# Tuning a helical minibinder against a WXG100 protein

The starting design is a 94-residue minibinder that lays two helices along its target, a WXG100 family type VII secretion target from Clostridia. Binder helix 1 runs from the target's Trp43 past Leu32 and Tyr21 to Phe14. Helix 2 returns along the target's Tyr72, Phe69, Leu58 and Phe51. Every structure and outcome here is computed, and none rests on a binding measurement.

Target sequence: MAKASADSEAIRNFSRQVKQYVTQQETLITKLKSQYSTAGSQWNDLQYQKFGQALGELEKTIKKTAPEFLEYSKKLDTKAKQIDVYLGK

Starting binder sequence: GDDEKDEAIKEIFLLLIDIIKEEEEELKEMKKILKKAKNGNSKFIKIAINIIDIVKEQIKELRKLAKELYEDGIDNDEFAGFGFSKEEIKKILN

Predicted structure:
């Protein structure tokens, strides 16, 4: 009983960390794209273009994984709720 | 010129370093929560491990981006002015 209640709390805490991570990922890519664009007035050679391509691949990864993370978070929240219901909470 | 280009590259690199530090702290918190729930619900454990592995891979991608800027023309001595030791930079990039 105490173990199952601690599991529900841990699951909710982990789900919260996942949602926070997704928000952090959105913020970081926005900041990186902005700084990359600003750098273009001072740095615009082949290496700048190659870095932009690598940055674009990171953006694609973040956009692909964000909904997967949020789906995992939803599954975790549902599981925590199921445990709470089973325990009469 | 070259000074302005170097400064633009340094600004992106320092932003990447800050981001990597933030990502490492998030990973630490995820691992801490999983450790408290170890031997608990097996479905939760599997989901948590998958998420942690994906976060580790994303941190590796961020490190790769930072390493490319560092190796392509950033002088180690220039980072001392931003408060990073040689050891700190090497640790973050590895």

## E4S + M30Q + L69Q

This mutant scores far below the starting design and has no reliable pose. Binder Glu4 originally touches the target's Gln42, Met30 covers its Phe14, Gln17, Val18 and Tyr21, and Leu69 meets its Trp43 and Phe51. Putting polar glutamines on two largely hydrophobic patches is probably costly, though no change is tested separately.

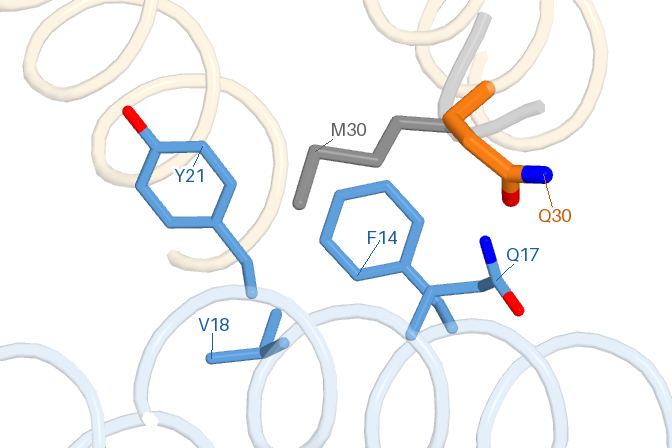
M30Q overlaid on the earlier pose, with the old side chain gray, the new one orange, and target Phe14, Gln17, Val18 and Tyr21 blue. Here and below, any dashes link polar atoms that lie close in one sampled model; the description keeps to bonds found in a majority of the models.

## F44V

F44V is predicted to be strongly advantageous and becomes the best design so far. In helix 2, phenylalanine rests against target Ile11, Phe14 and Leu76; valine keeps Ile11 and Leu76 and trades Phe14 for Lys79. A smaller hydrophobic side chain may let the helix seat more comfortably.

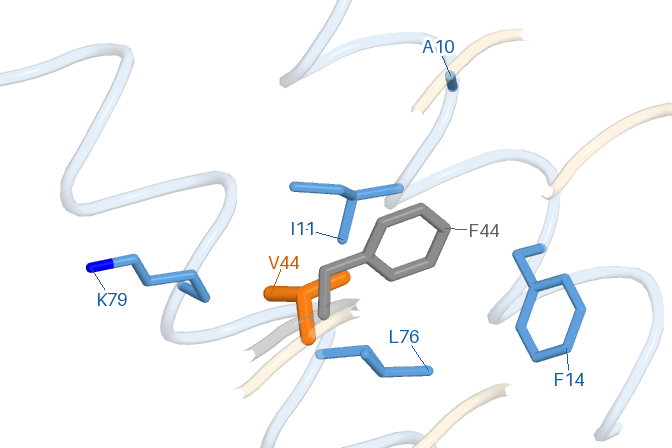
F44V beside target Ala10, Ile11, Phe14, Leu76 and Lys79.

## K5L

The mutant scores below the best design so far. Binder Lys5 lies against target Trp43 and forms a salt bridge with Asp45. With leucine the binder docks differently, placing this residue by target Ile11 and Lys79. The positive charge may help fix its orientation.

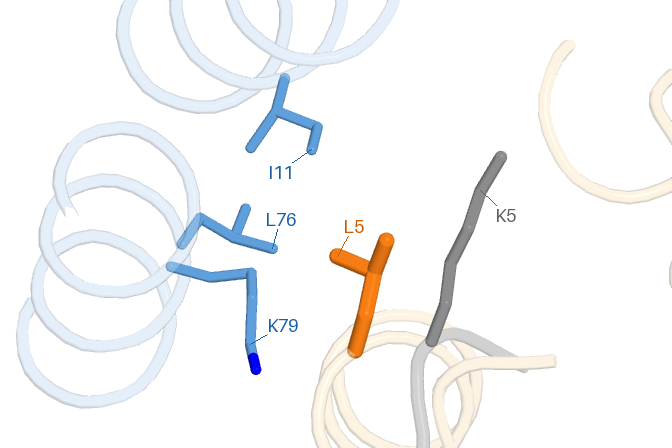
K5L with target Ile11, Leu76 and Lys79, the old binder overlaid on the new pose.

## E22L

This change is predicted to be damaging. Binder Glu22 only grazes target Gln24, whereas leucine reaches Leu28, and helix 2 gains contacts with target Leu58 and Thr65. These additions do not explain the decline.

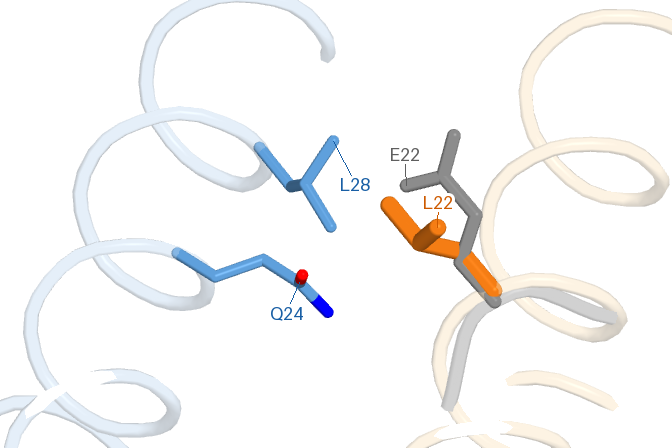
E22L near target Gln24 and Leu28.

## E23V

E23V scores far below the best design so far, with no dependable pose. Binder Glu23 hydrogen-bonds to target Tyr21 and leans on both that ring and Leu28. Valine may be too short to fill this space, and it is also a poorer helix former.

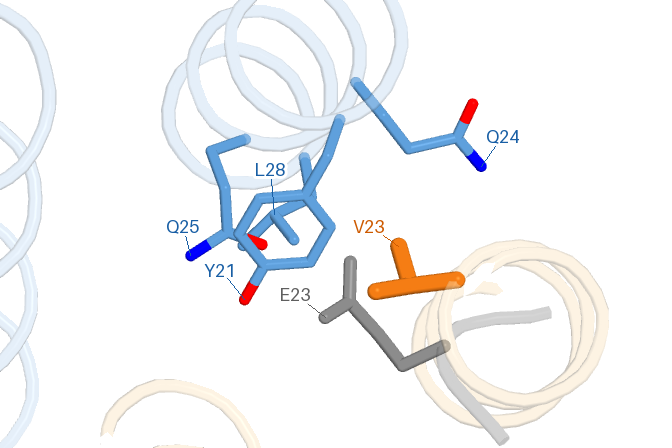
E23V overlaid on the earlier pose, with target Tyr21, Gln24, Gln25 and Leu28.

## I47A + L62M + L65Q

Together these changes are predicted to be very damaging, and the pose shifts. Binder Ile47 covers target Tyr72, Lys75 and Leu76, but alanine retains only Tyr72. Binder position 62 stays marginal, while Gln65 keeps target Ala54 and loses Phe51 and Leu58. Thinner hydrophobic packing at both ends of helix 2 is a likely cause.

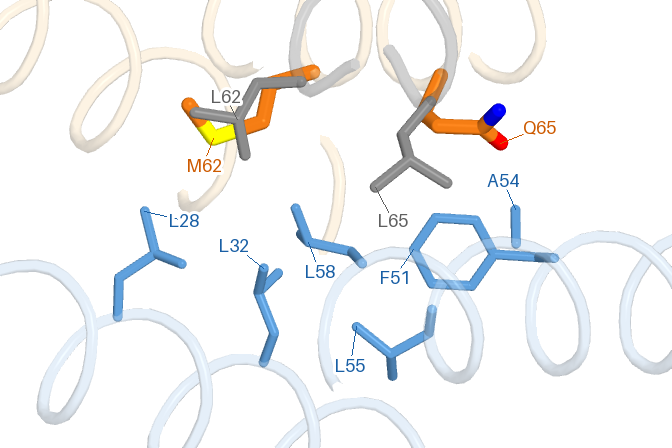
L65Q and L62M among target Leu28, Leu32, Phe51, Ala54, Leu55 and Leu58.

## E22K

Lysine here scores far below the best design so far. Where binder Glu22 brushes target Gln24, Lys22 comes close to target Lys64, and packing on target Gln17 and Phe69 is lost elsewhere. Repulsion between the lysines may add to the cost of removing the glutamate.

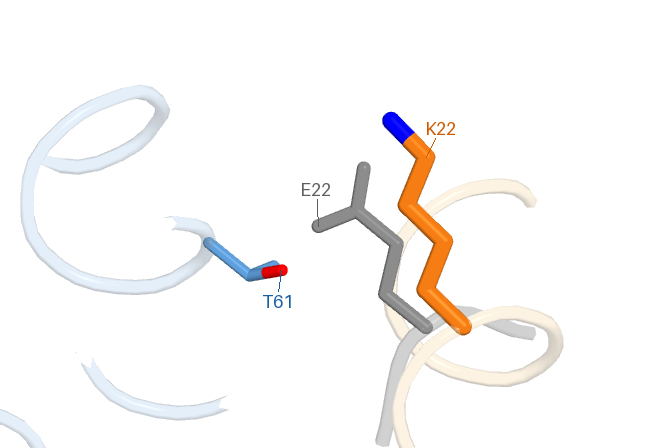
E22K near target Thr61, the old binder overlaid on the new pose.

## E26Q + I47N + Q58L

The prediction for this trio is damaging. Binder position 26 keeps its hydrogen bond to target Gln17 and switches another from Gln20 to Gln24. Binder Asn47 scarcely reaches target Tyr72 and Lys75, which isoleucine covers along with Leu76. Binder Leu58 exchanges hydrogen bonds to target Tyr21 and Gln25 for packing on Tyr21 and Thr61. Either of the last two changes could be responsible.

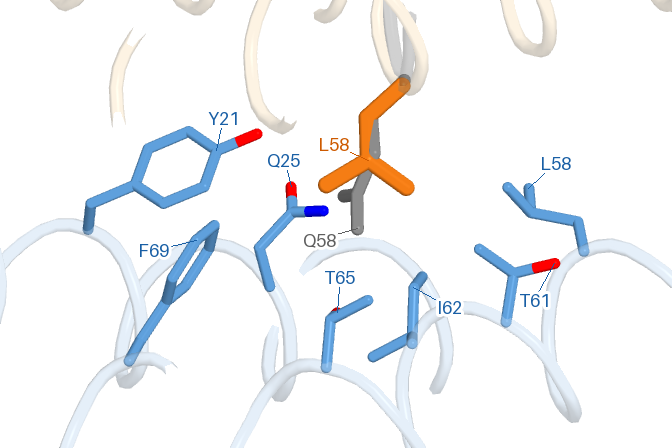
Q58L among target Tyr21, Gln25, Leu58, Thr61, Ile62, Thr65 and Phe69.

## L65D

L65D is predicted to be severely damaging. Binder Leu65 nestles against target Phe51, Ala54 and Leu58, whereas aspartate finds no lasting partner. The pose shifts, and helix 1 loses contacts with target Gln35, Gln42 and Trp43. Burying a charge in this hydrophobic patch is probably too costly.

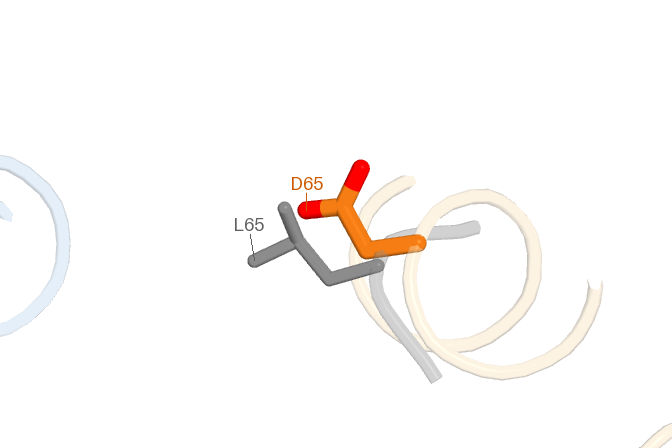
L65D, the old binder overlaid on the new pose, with no target residue close enough to draw.

## I54V

This mutant scores level with the best design so far and is not carried forward. Both side chains at binder position 54 touch target Phe69, so isoleucine's extra carbon seems dispensable.

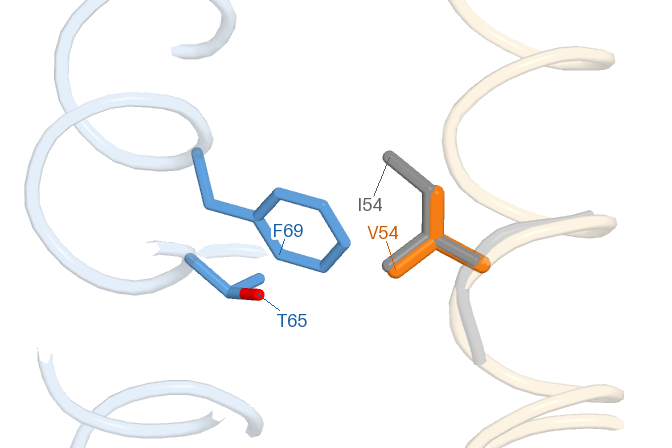
I54V beside target Thr65 and Phe69.

## I51L

Leucine scores below the isoleucine it replaces. Binder Ile51 sits among target Phe14, Val18, Phe69 and Tyr72, and leucine keeps all but Phe14. Because the two residues are isomers, the difference probably lies in shape: this pocket may prefer branching close to the backbone.

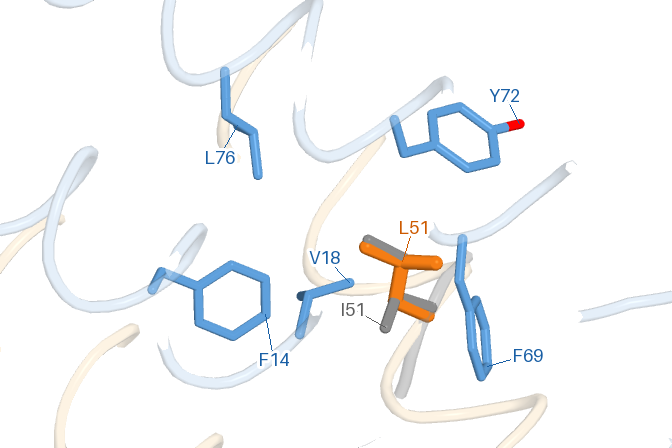
I51L among target Phe14, Val18, Phe69, Tyr72 and Leu76.

## E11A + M30F + E61Q

The combination is predicted to be advantageous and, added to F44V, becomes the best design so far. Binder Ala11 rests on target Gln35 instead of hydrogen-bonding to it. Binder Phe30 covers the same patch as methionine, target Phe14, Gln17, Val18 and Tyr21, with a rigid ring that may suit its aromatic neighbors.

Binder Glu61 hardly engages the target, but Gln61 packs against its Leu58 and hydrogen-bonds to its Thr61. Elsewhere, binder Val44 and Ile47 reach target Phe14, and binder Asn50 hydrogen-bonds to target Tyr72. No single change can be given the credit.

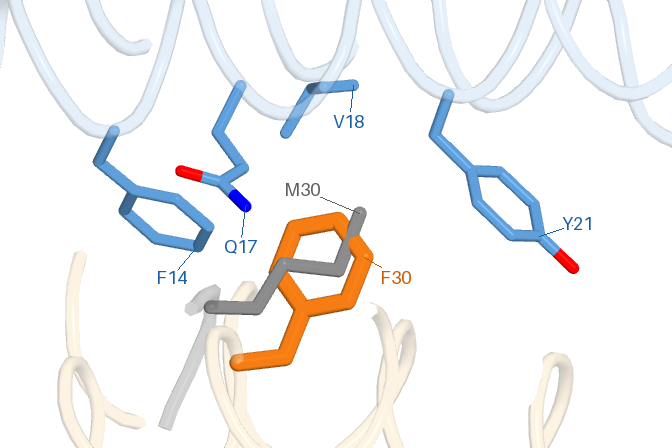
M30F against target Phe14, Gln17, Val18 and Tyr21.

## F13Q + L15T + E57L

These changes are predicted to be tolerated, without a gain, and are not kept. Binder position 13 stays clear of the target, and Leu57 merely skims target Thr61. At binder position 15, threonine keeps target Lys31, gives up Leu32 and hydrogen-bonds to Gln35. New polar contacts may offset the lost packing.

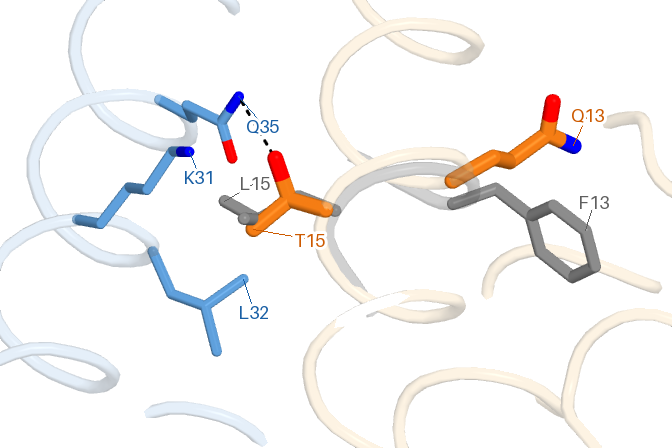
L15T and F13Q, with target Lys31, Leu32 and Gln35.

## A8L + E23F + E26Q

The mutant scores about the same as the best design so far, which stays in place. Binder Leu8 extends alanine's contact with target Ala39 to Gln42, while Gln26 keeps target Gln17 and Tyr21 but loses Gln24. Binder Phe23 forfeits hydrogen bonds to target Tyr21 and Gln24, yet packs on Tyr21 and Gln25. Given the valine result, reach may matter more here than hydrogen bonding.

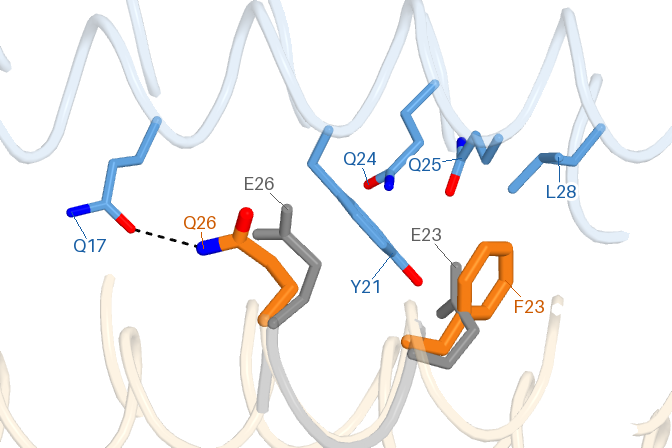
E23F and E26Q beside target Gln17, Tyr21, Gln24, Gln25 and Leu28.

## K5I + I12A + L65R

This set scores far below the best design so far, and the binder docks differently. Binder position 5 leaves target Trp43 and Asp45 for Ile83. Binder Ala12 loses isoleucine's hold on target Gln35, Trp43 and Phe51, and Arg65 moves from the target's Phe51 patch to its Phe14. Weakening neighboring anchors together probably releases this end of the interface.

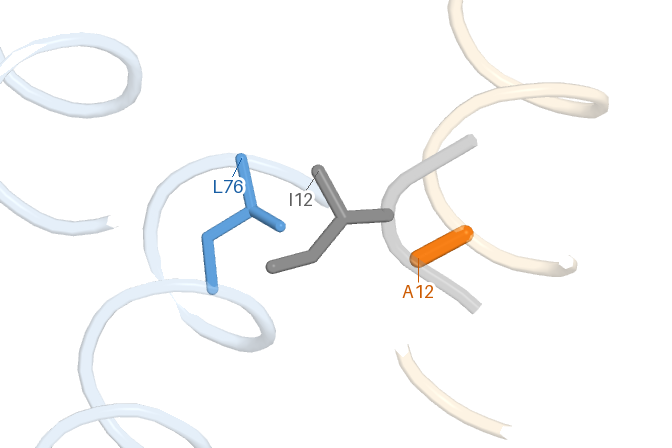
I12A near target Leu76, the old binder overlaid on the new pose.

## I51V

Valine is predicted to be tolerated, but brings no gain and is not kept. It holds target Phe69 and Tyr72 while losing isoleucine's contacts with Phe14 and Val18. Losing Phe14 therefore seems insufficient to explain the leucine result. Valine shares isoleucine's branching, which supports the shape argument, although it is tested in a later design.

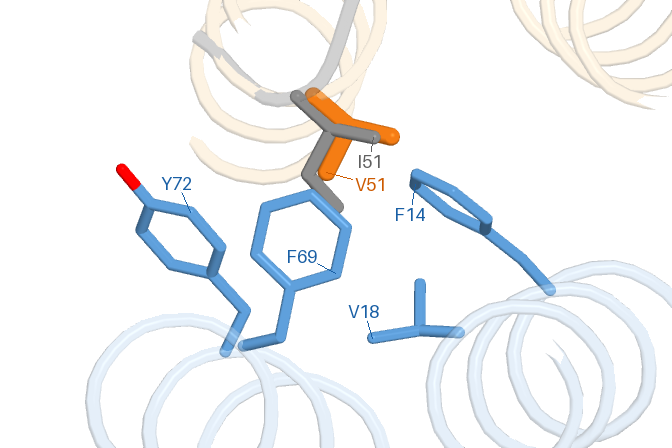
I51V among target Phe14, Val18, Phe69 and Tyr72.

## K5R + L62I + L69M

With these changes the design scores much as before, so none is adopted. Binder Arg5 preserves lysine's contact with target Trp43 and its salt bridge to Asp45. Binder Ile62 settles against target Leu58, which leucine only grazes, and Met69 still covers target Trp43 and Phe51. Conserving charge and hydrophobic character appears to be enough.

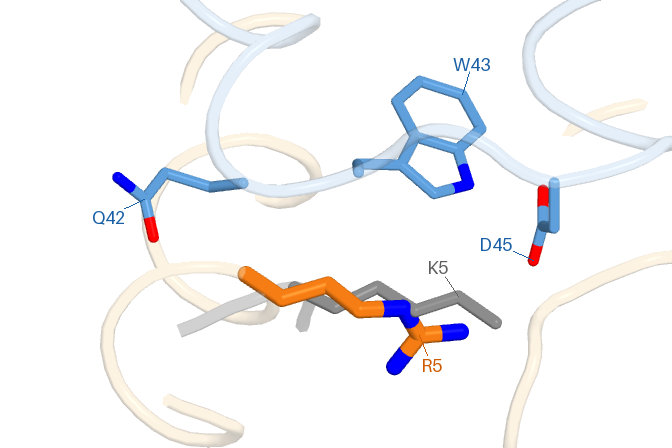
K5R beside target Gln42, Trp43 and Asp45.

## E26Q

On its own, E26Q is predicted to be tolerated, with no benefit to carry forward. Like glutamate, binder Gln26 hydrogen-bonds to target Gln17 and rests on Tyr21, though it loses Gln24. The negative charge seems unnecessary.

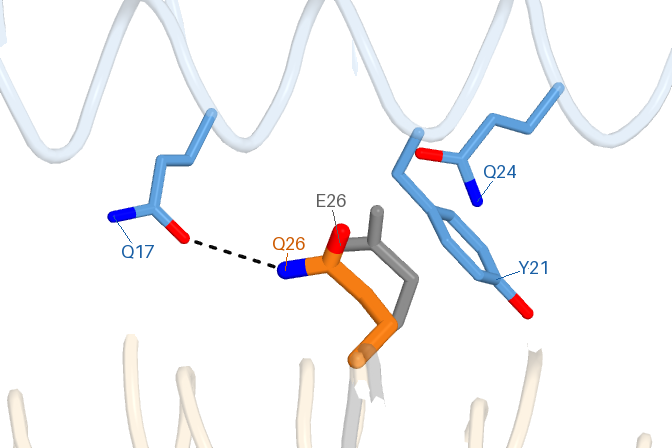
E26Q beside target Gln17, Tyr21 and Gln24.

## The final design

The best design overall is E11A + M30F + F44V + E61Q. It scores far above the starting design and has a confidently predicted interface.

Final binder sequence: GDDEKDEAIKAIFLLLIDIIKEEEEELKEFKKILKKAKNGNSKVIKIAINIIDIVKEQIKQLRKLAKELYEDGIDNDEFAGFGFSKEEIKKILN

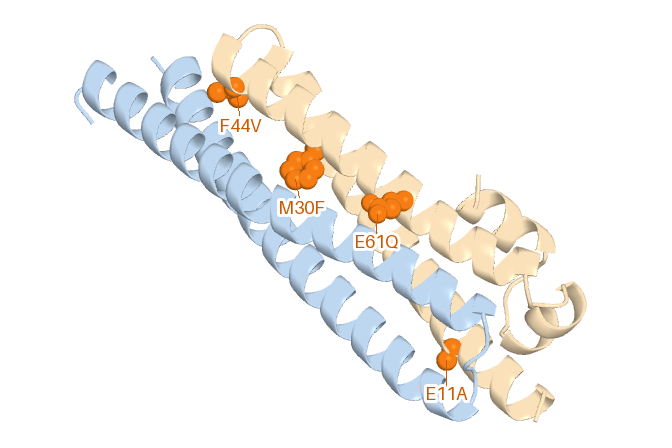
The final complex, with the target pale blue, the binder pale orange and the changed side chains as orange spheres.

## What this target wants

The predictions favor hydrophobic anchors at both ends of the interface. Around the target's Trp43 and Phe51, these are binder Ile12, Leu65, and leucine or methionine at 69, with lysine or arginine at 5 facing target Asp45. Around the target's Phe14, Phe69 and Tyr72, they are binder Val44, Ile47, isoleucine or valine at 51 and 54, and phenylalanine or methionine at 30. Valine in place of phenylalanine at 44 is the clearest individual gain.

In the middle, the models favor glutamate at binder position 22, a long side chain at 23, and glutamate or glutamine at 26. Binder Gln58 and Gln61 supply hydrogen bonds to target Gln25 and Thr61, though neither is tested alone.

The binder changes to avoid, on these predictions, are polar or charged residues at 65, aliphatic residues at 5, leucine or lysine at 22, valine at 23 and leucine at 51. Glutamine at 30 or 69, alanine at 12, and alanine or asparagine at 47 are also suspect, although they appear only in combinations.